The target is an Ig-like C2-type domain of human immunoglobulin superfamily member 10.

Target sequence: PPVILEQRRQVIVGTWGESLKLPCTAKGTPQPSVYWVLSDGTEVKPLQFTNSKLFLFSNGTLYIRNLASSDRGTYECIATSSTGSERRVVMLT

Starting nanobody, numbered sequentially along its chain: QVQLVESGGGLVQAGGSLRLSCAASGRSISNFLVAWFRQAPGKEREFVAAVNWSGSTYYADSVKGRFTISRDNAKNTVFLQMNSLKPEDTAVYYCAAIDFGLDESDIRVKEYWGQGTQVTVSS

Folding the sequences together gives this model.
């Protein structure tokens, strides 16, 4: 099954107006695909901006632009392959 | 620090073309993700296109096939070629240079923004 290299659960304190990157480095055979899910269930699609706010890079890193109070909540990285899935949860406060 | 200046905006009829430039000074932006955003009156700033340090390009669905982003690192400049313009493309277009840094343990991202250039597409 896939392995995620970063902490499985992490709390990050953000500063409004800043922009952040959240890594999700997945390894496995076959190479897992990575996606992120917001607390409302929205799936962040790779290689495009979502809501002009979020960008998911092919290496699993999620860029969050211009933090606002509405961005608080949980962000879940899910690494999936034919051999299973693994997840990482980041709470942004 | 990085200063960005957009140019190339103006008034154009629907179906026309414009080429926007985002000229950077202060530092090279060759290692930055450079993106165009736009903001129409009464609306939130929305993503248009981006080009990363390796030359990979990304586009909003509303502009795919019509807009082309490119970078010229020798001129420290990024371009947005806008073809087949529609009235709904009317907005102030902003260039942003986004420095993700080399340190993976530092989650902060630095951004530099231009002042914007007006694009108006008449019907």
């Amino acid at each position: 099954p896939p392995v995620i290299l970063e902490q499985r659960r992490q709390v990050i304190v953000g500063t409004w107006g800043e922009s952040l990157k959240l890594p999700c480095t997945a390894k496995g055979t076959p190479q897992p695909s990575v996606y992120w899910v917001l607390s409302d269930g929205t799936e962040v699609k790779p290689l495009q901006f979502t809501n002009s706010k979020l960008f998911l890079f092919s290496n699993g890193t999620l860029y969050i632009r211009n933090l606002a109070s509405s961005d608080r909540g949980t962000y879940e990285c899910i690494a999936t392959s034919s051999t299973g899935s693994e997840r990482r949860v980041v709470m942004l406060t | 620090q990085v200063q960005l200046v957009e140019s190339g905006g103006g008034l154009v009829q629907a179906g026309g073309s414009l080429r926007l430039s985002c000229a950077a000074s202060g530092r090279s932006i060759s290692n930055f993700l450079v993106a165009w955003f736009r903001q129409a009156p009464g609306k939130e700033r929305e993503f248009v296109a981006a080009v990363n340090w390796s030359g990979s390009t990304y586009y909003a669905d509303s502009v795919k096939g019509r807009f082309t982003i490119s970078r010229d690192n020798a001129k420290n400049t990024v371009f947005l070629q806008m073809n087949s313009l529609k009235p709904e493309d009317t907005a102030v277009y902003y260039c942003a240079a986004i420095d993700f840094g080399l340190d993976e343990s530092d989650i902060r991202v630095k951004e530099y923004w231009g002042q914007g250039t007006q694009v108006t597409v008449s019907s």

All structures here are computed, and every effect on binding is judged from those models rather than measured.

## Step 1: F32M + E104P + I107L

The binder's Phe32, in CDR1, has no lasting contact with the target. In CDR3, Glu104 grazes the target's Lys21, while Ile107 rests against its Ile12 and Leu20 and pairs backbone to backbone with Lys21.

Predicted affinity rises, and this design becomes the incumbent. Leu107 keeps the pairing and Ile12 but trades Leu20 for Pro23, which Pro104 also brushes. Met32 makes no steady contact, and the binder's Glu111 stops packing against target Ser19. Proline may stiffen the loop, but no swap can be credited individually.

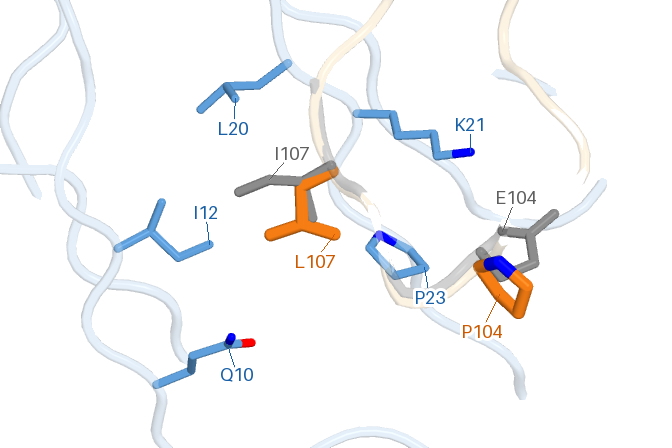
Close-up of I107L and E104P near target Ile12, Leu20, Lys21 and Pro23, with old side chains gray, new ones orange and target residues blue. In every panel, a dashed line is a polar contact in that particular model; a bond that most other predictions lack is treated as absent in the text.

## Step 2: F100W

Phe100 in CDR3 lies against the target's Lys21, Phe57 and Tyr63, and its backbone hydrogen-bonds to Lys21.

The variant is predicted to bind more weakly than the incumbent. Tryptophan keeps these contacts, but the nanobody's framework shifts its grip: Phe37 loses target Arg65, and Phe47 gives up target Phe49 and a hydrogen bond to Ser52 while gaining Phe55. The larger ring probably fits only by nudging the whole binder.

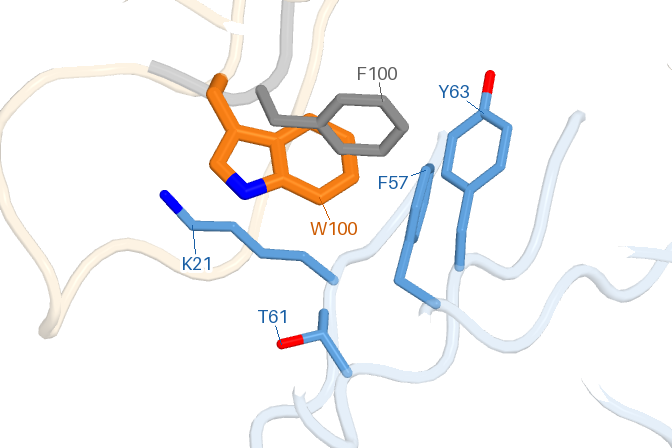
F100W with target Lys21, Phe57, Thr61 and Tyr63.

## Step 3: L33I + I98L + R108G

Leu33 in CDR1 just reaches target Phe57. In CDR3, Ile98 sits against target Tyr63, and Arg108 lightly touches target Ser19 and Leu20.

The predicted effect is negative. Ile33 meets Phe57 more fully and Leu98 retains Tyr63, but Gly108 only skims the target, and the binder's Asp103 loses its backbone hydrogen bond to Lys21. Glycine may loosen CDR3, though the other swaps could share the cost.

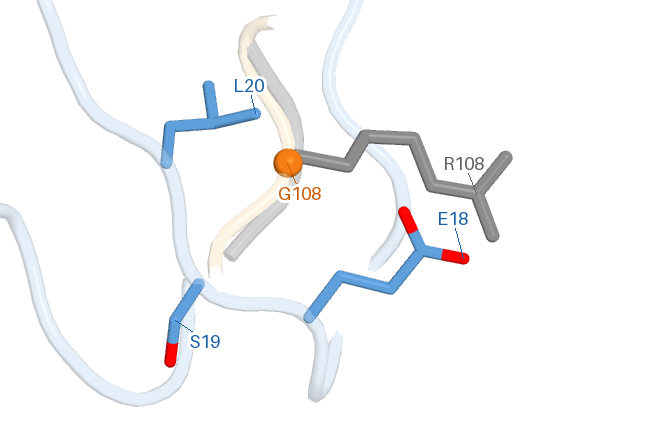
R108G beside target Glu18, Ser19 and Leu20.

## Step 4: L33Y + F100Y + D106N

The binder's Leu33 and Phe100 both border target Phe57, with Phe100 also meeting Lys21 and Tyr63. Asp106 in CDR3 grazes Lys21.

Predicted affinity falls sharply, and the model cannot place the binder reliably, so there are no new contacts to read. Enlarging two side chains around Phe57 might crowd it, and removing a negative charge near Lys21 might also hurt.

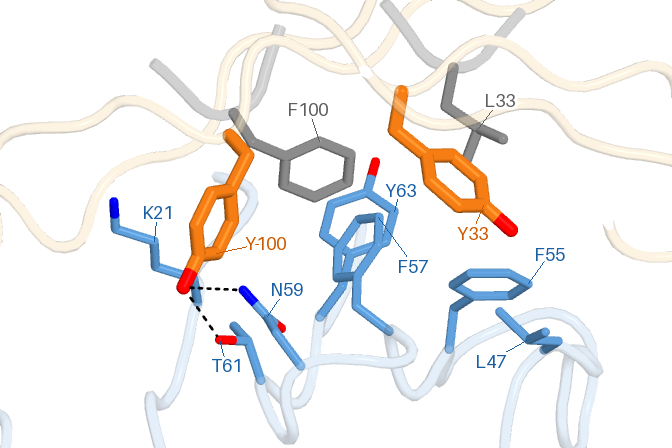
F100Y and L33Y with target residues including Lys21, Phe55, Phe57 and Tyr63.

## Step 5: I98V + D103E + R108Y

In the incumbent's CDR3, Ile98 contacts target Tyr63, the backbone of Asp103 hydrogen-bonds to target Lys21, and Arg108 brushes Ser19 and Leu20.

This design scores below the incumbent. Val98 and Glu103 preserve the old contacts, and Tyr108 adds packing against target Glu18 and Leu20 plus a hydrogen bond to the Val13 backbone. However, the binder's Leu107 loses Pro23 and its Val109 loses Leu20. The new contacts may come at the expense of better ones next door.

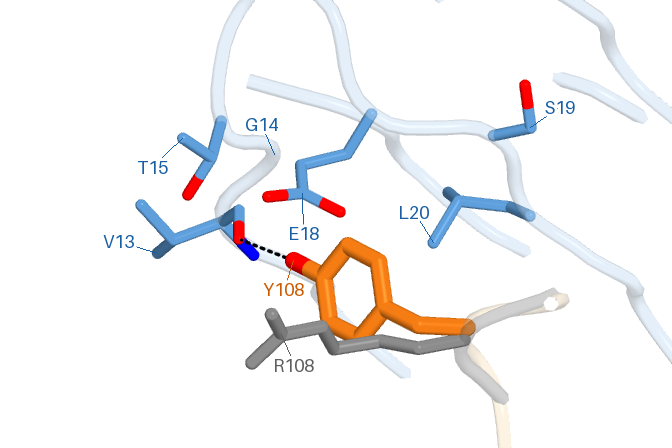
R108Y with target residues including Val13, Glu18, Ser19 and Leu20.

## Step 6: L107R

The binder's Leu107 covers target Ile12 and Pro23 while its backbone pairs with Lys21.

Predicted affinity decreases. Arginine maintains the pairing and the Ile12 contact but lets go of Pro23. A long, charged side chain probably suits this nonpolar patch less well than a compact hydrocarbon.

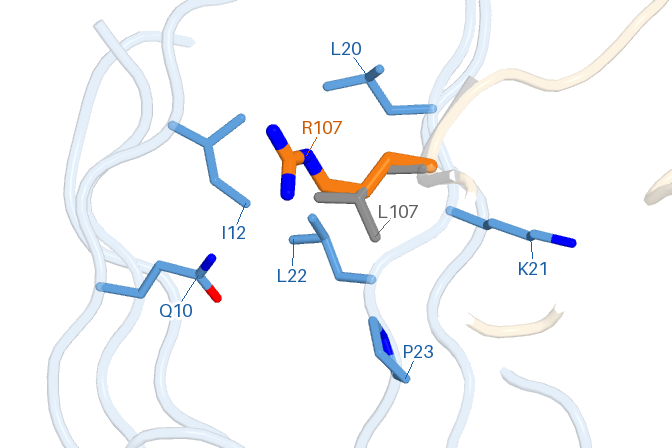
L107R with target residues including Ile12, Lys21 and Pro23.

## Step 7: L33F + I98L + V109L

The binder's Leu33 skims target Phe57, and Ile98 leans on Tyr63. Val109 in CDR3 pairs its backbone with target Ser19 and nestles among Ser19, Leu20, Lys21 and Tyr63.

The variant is predicted to bind far more weakly, with no dependable docked arrangement. Valine favors an extended strand and is closely surrounded here, so the longer leucine is a plausible cause. The bulky Phe33 is another, whereas Leu98 still allowed docking in step 3.

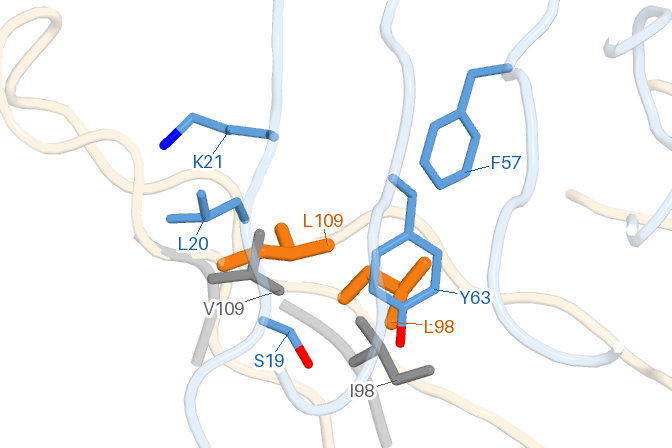
V109L and I98L with target Ser19, Leu20, Lys21, Phe57 and Tyr63.

## Step 8: G101L

Gly101 in CDR3 makes only glancing contact with target Lys21.

The predicted effect is negative. The Leu101 backbone now hydrogen-bonds to Lys21 and the binder's Leu33 settles against Phe57, but Asp103 loses its own bond to Lys21. Glycine may permit a loop shape that residues with side chains adopt less easily.

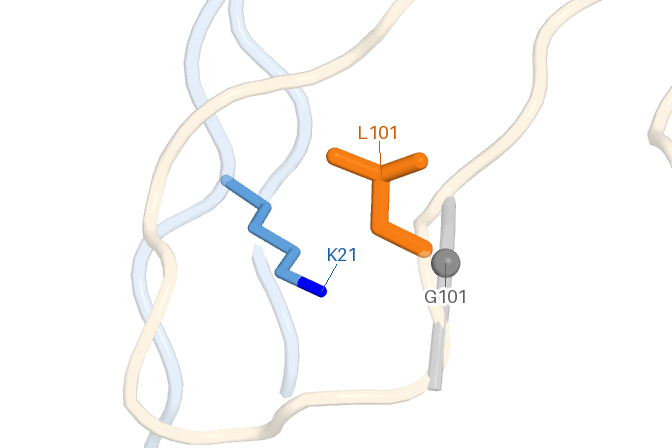
G101L next to target Lys21.

## Step 9: Y58M + G101N + L107I

Tyr58 in CDR2 spans the target's Leu47 and Phe55. The binder's Gly101 grazes Lys21, and Leu107 covers Ile12 and Pro23.

Predicted affinity falls steeply. Met58 holds Phe55 but not Leu47, Asn101 takes over the backbone hydrogen bond to Lys21 from Asp103, and Ile107 shifts from Pro23 to Leu20. Losing both the aromatic ring and the glycine may add up to the large drop.

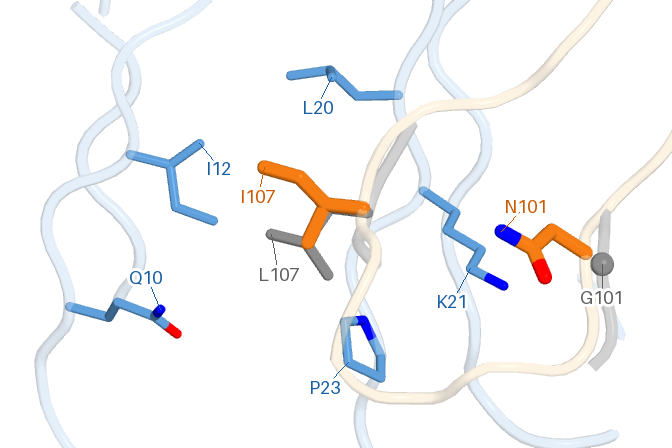
L107I and G101N with target residues including Ile12, Leu20, Lys21 and Pro23.

## Step 10: Y58D

The ring of the binder's Tyr58 lies against two hydrophobic target residues, Leu47 and Phe55.

The design is predicted to bind more weakly. Asp58 keeps Leu47 and hydrogen-bonds to target Ser58, but loses Phe55. The binder also repositions: its Phe37 moves from Arg65 to Phe55, its Phe47 releases Phe49 and the bond to Ser52, and its Glu44 bonds to Ser52 instead. A small, charged group apparently cannot replace the ring's broad surface.

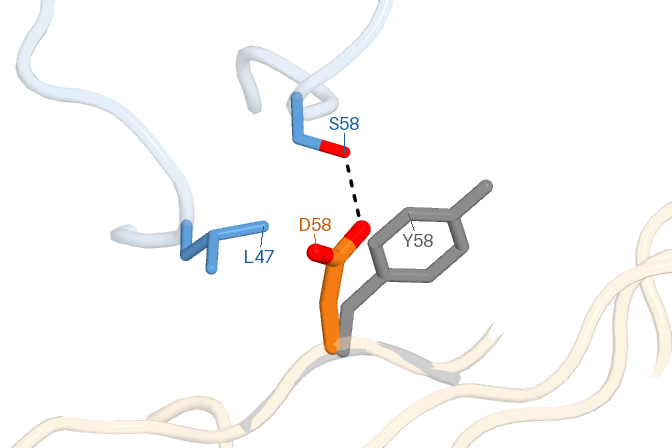
Y58D with target Leu47 and Ser58, the old binder laid onto the new pose.

## Step 11: R108E

The binder's Arg108 only brushes target Ser19 and Leu20, although in the starting design it forms a salt bridge with Glu18.

Reversing the charge scores below the incumbent. Glu108 lightly touches Ser19 and Lys21, and the neighboring Val109 loses its backbone pairing with Ser19. Repulsion from target Glu18 may disturb this stretch of CDR3.

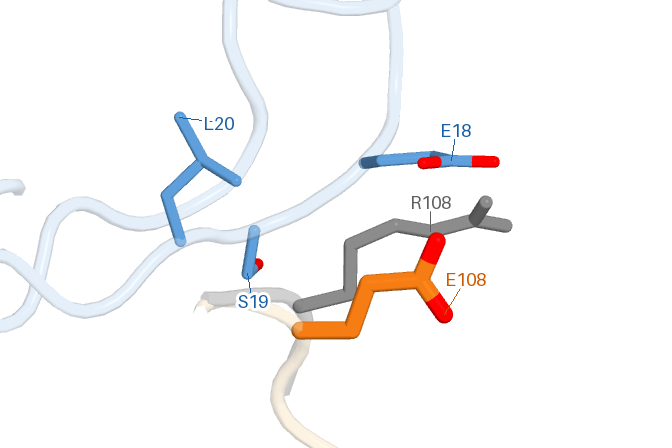
R108E beside target Glu18, Ser19 and Leu20.

## Step 12: Y58M

The binder's Tyr58, which bridges target Leu47 and Phe55, now becomes methionine with no accompanying swaps.

Predicted affinity decreases. Met58 reaches both partners, so the contacts alone do not explain the loss. Taken with step 10, it suggests that a flat, rigid ring serves this patch better than either a flexible chain or a small acid.

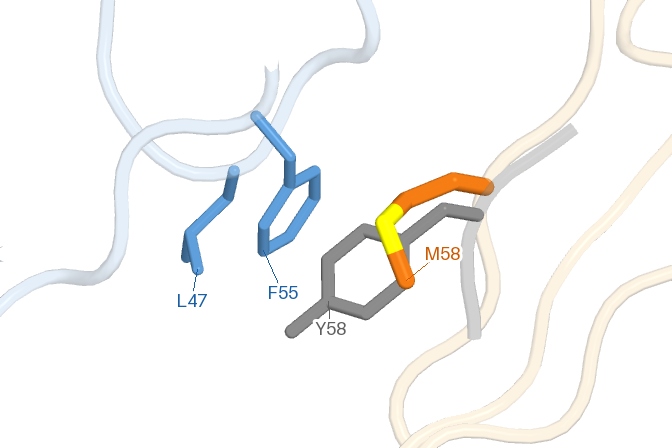
Y58M with target Leu47 and Phe55.

## Step 13: V34N + S54D + L107I

Neither Val34 in CDR1 nor Ser54 in CDR2 has a steady contact with the target. The binder's Leu107 rests against Ile12 and Pro23.

Predicted affinity is essentially unchanged, and the incumbent stays. Asn34 and Asp54 remain off the interface, while Ile107 again exchanges Pro23 for Leu20. Unless effects cancel, isoleucine and leucine serve about equally here, which cautions against attributing the gain in step 1 to Leu107.

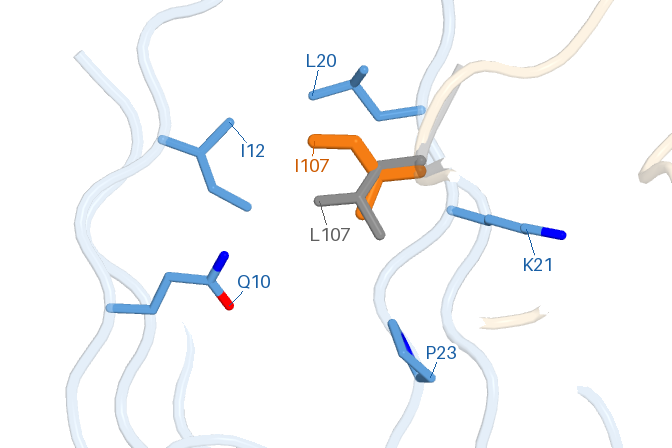
L107I with target Gln10, Ile12, Leu20, Lys21 and Pro23.

## Step 14: G101Q

The binder's Gly101, at the fringe of target Lys21, receives a long polar side chain.

The variant scores below the incumbent. Like leucine and asparagine before it, Gln101 forms a backbone hydrogen bond to Lys21, but this time Asp103 keeps its own. Lost contacts therefore cannot explain all three results, and a preference for glycine's backbone freedom is the likelier common thread.

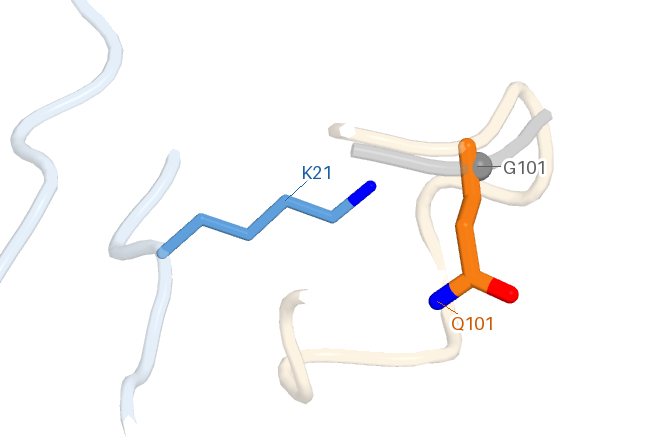
G101Q next to target Lys21.

## Step 15: L33M

Leu33 in CDR1 makes only marginal contact with target Phe57.

The design is predicted to bind more tightly and becomes the new incumbent. Met33 lies against both Phe55 and Phe57, although the binder's Phe100 no longer packs against Lys21. Methionine's longer, unbranched chain probably reaches between the rings without crowding them, and sulfur generally interacts well with aromatics. As a lone swap, it earns the credit.

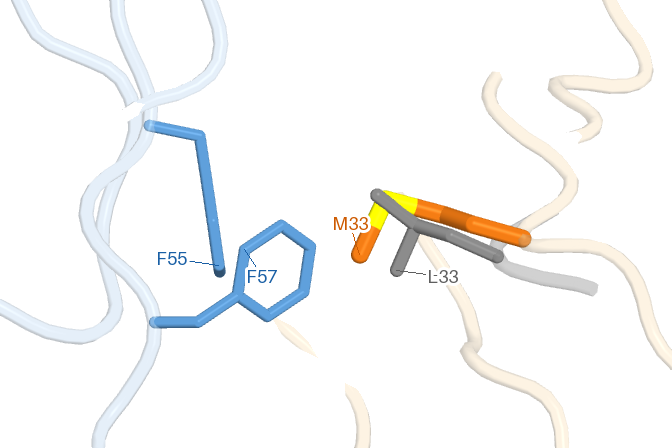
L33M with target Phe55 and Phe57.

## Step 16: M33L + L107N + E111D

The binder's Met33 contacts target Phe55 and Phe57, and Leu107 covers Ile12 and Pro23. Glu111 in CDR3 hydrogen-bonds to target Ser19 and Tyr63.

Predicted affinity falls. Leu33 loses Phe55, and Asn107 loses Pro23 while adding a hydrogen bond to the Lys21 backbone. Asp111 keeps both bonds, Phe100 regains Lys21, and the binder's Trp113 meets target Arg65. Undoing step 15 probably accounts for some of the decline, and a polar residue at 107 may add to it.

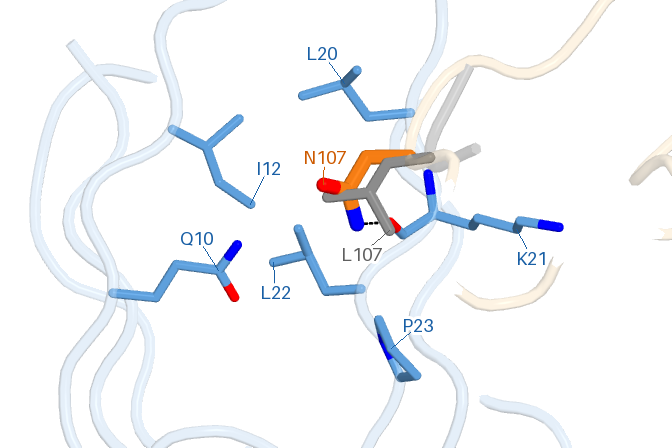
L107N with target residues including Ile12, Lys21 and Pro23.

## Step 17: M33L + F100H + V109L

The binder's Met33 and Phe100 together contact the target's aromatic Phe55, Phe57 and Tyr63. Val109 pairs with Ser19 and is enclosed by Leu20, Lys21 and Tyr63.

The predicted effect is strongly negative, and no credible complex emerges. Histidine offers a smaller, more polar ring, and the favorable methionine is gone. V109L recurs from step 7, which adds suspicion without isolating it.

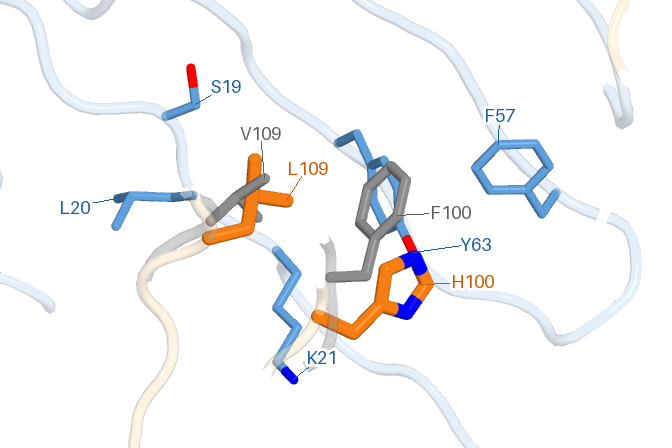
V109L and F100H with target Ser19, Leu20, Lys21, Phe57 and Tyr63.

## Step 18: D103Q + D106K + E111L

Three acidic CDR3 residues change. Asp103 bonds through its backbone to target Lys21, Asp106 grazes that lysine, and Glu111 hydrogen-bonds to target Ser19 and Tyr63.

Predicted affinity decreases greatly, leaving the binding mode unresolved. Leucine's side chain cannot make the bonds of Glu111, and the loop becomes considerably more positive near target Lys21 and Arg65. Either change could be responsible.

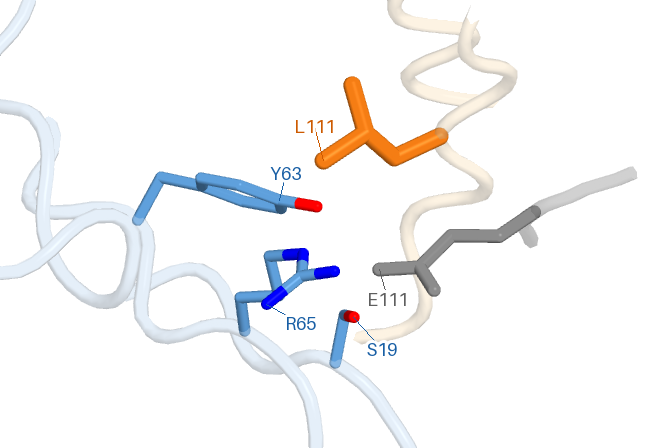
E111L with target Ser19, Tyr63 and Arg65.

## Step 19: Y58G + V109L + E111S

The binder's Tyr58 covers target Leu47 and Phe55, while Val109 and Glu111 both engage Ser19 and Tyr63.

This variant scores far below the incumbent, and the model finds no trustworthy placement for it. Glycine removes the ring, serine is probably too short to replace glutamate, and leucine may overfill the valine's site. Their separate costs are unknown.

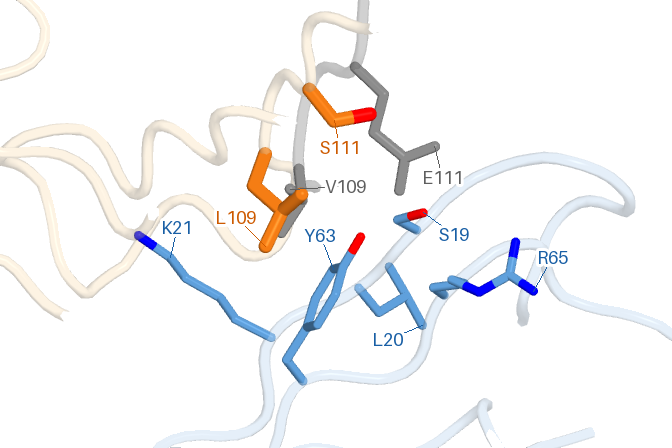
V109L and E111S with target Ser19, Leu20, Lys21, Tyr63 and Arg65.

## What this target wants

The best design is the incumbent from step 15, carrying F32M + L33M + E104P + I107L. It is predicted to bind far more tightly than the starting nanobody, with moderate confidence in the modelled interface.

Final sequence: QVQLVESGGGLVQAGGSLRLSCAASGRSISNMMVAWFRQAPGKEREFVAAVNWSGSTYYADSVKGRFTISRDNAKNTVFLQMNSLKPEDTAVYYCAAIDFGLDPSDLRVKEYWGQGTQVTVSS

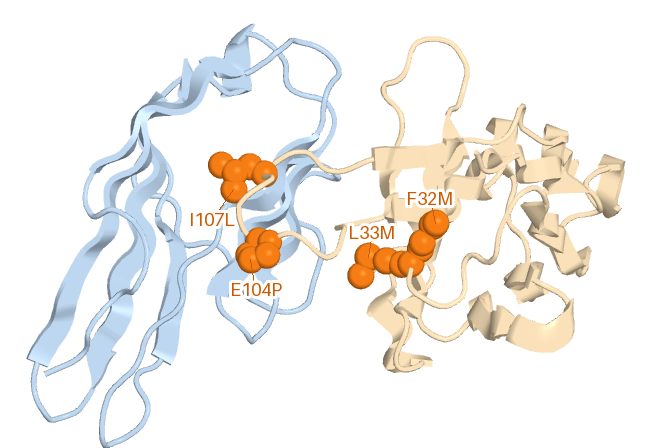
The final complex, with the target pale blue, the binder pale orange and side chains that differ from the start as orange spheres.

The predictions favor a CDR3 that pairs with the target strand from Ser19 to Lys21 through binder positions 107 and 109. They prefer leucine or isoleucine at 107, over target Ile12, and support keeping Val109: every design with leucine there fares far worse, though always alongside other swaps. Gly101 and Arg108 are worth retaining despite their light contacts, as is an acidic residue at 111 to bond with target Ser19 and Tyr63.

The target's aromatic surface calls for well-fitted hydrophobic partners: Met33 against Phe55 and Phe57, Phe100 against Phe57 and Tyr63, and Tyr58 against Leu47 and Phe55. The binder's Ile98 and Trp53 complete this patch, and its framework Phe37 and Phe47 hold the region around target Phe49, although these last three are never varied.

The models discourage a larger ring at binder position 100, loss of the ring at 58, a side chain at 101, arginine at 107 and a negative charge at 108. Less certainly, they argue against aromatics at 33 and against stripping the acidic residues from CDR3. A new hydrogen bond alone is no reason to keep a swap, since several variants gain one and are still predicted to bind more weakly.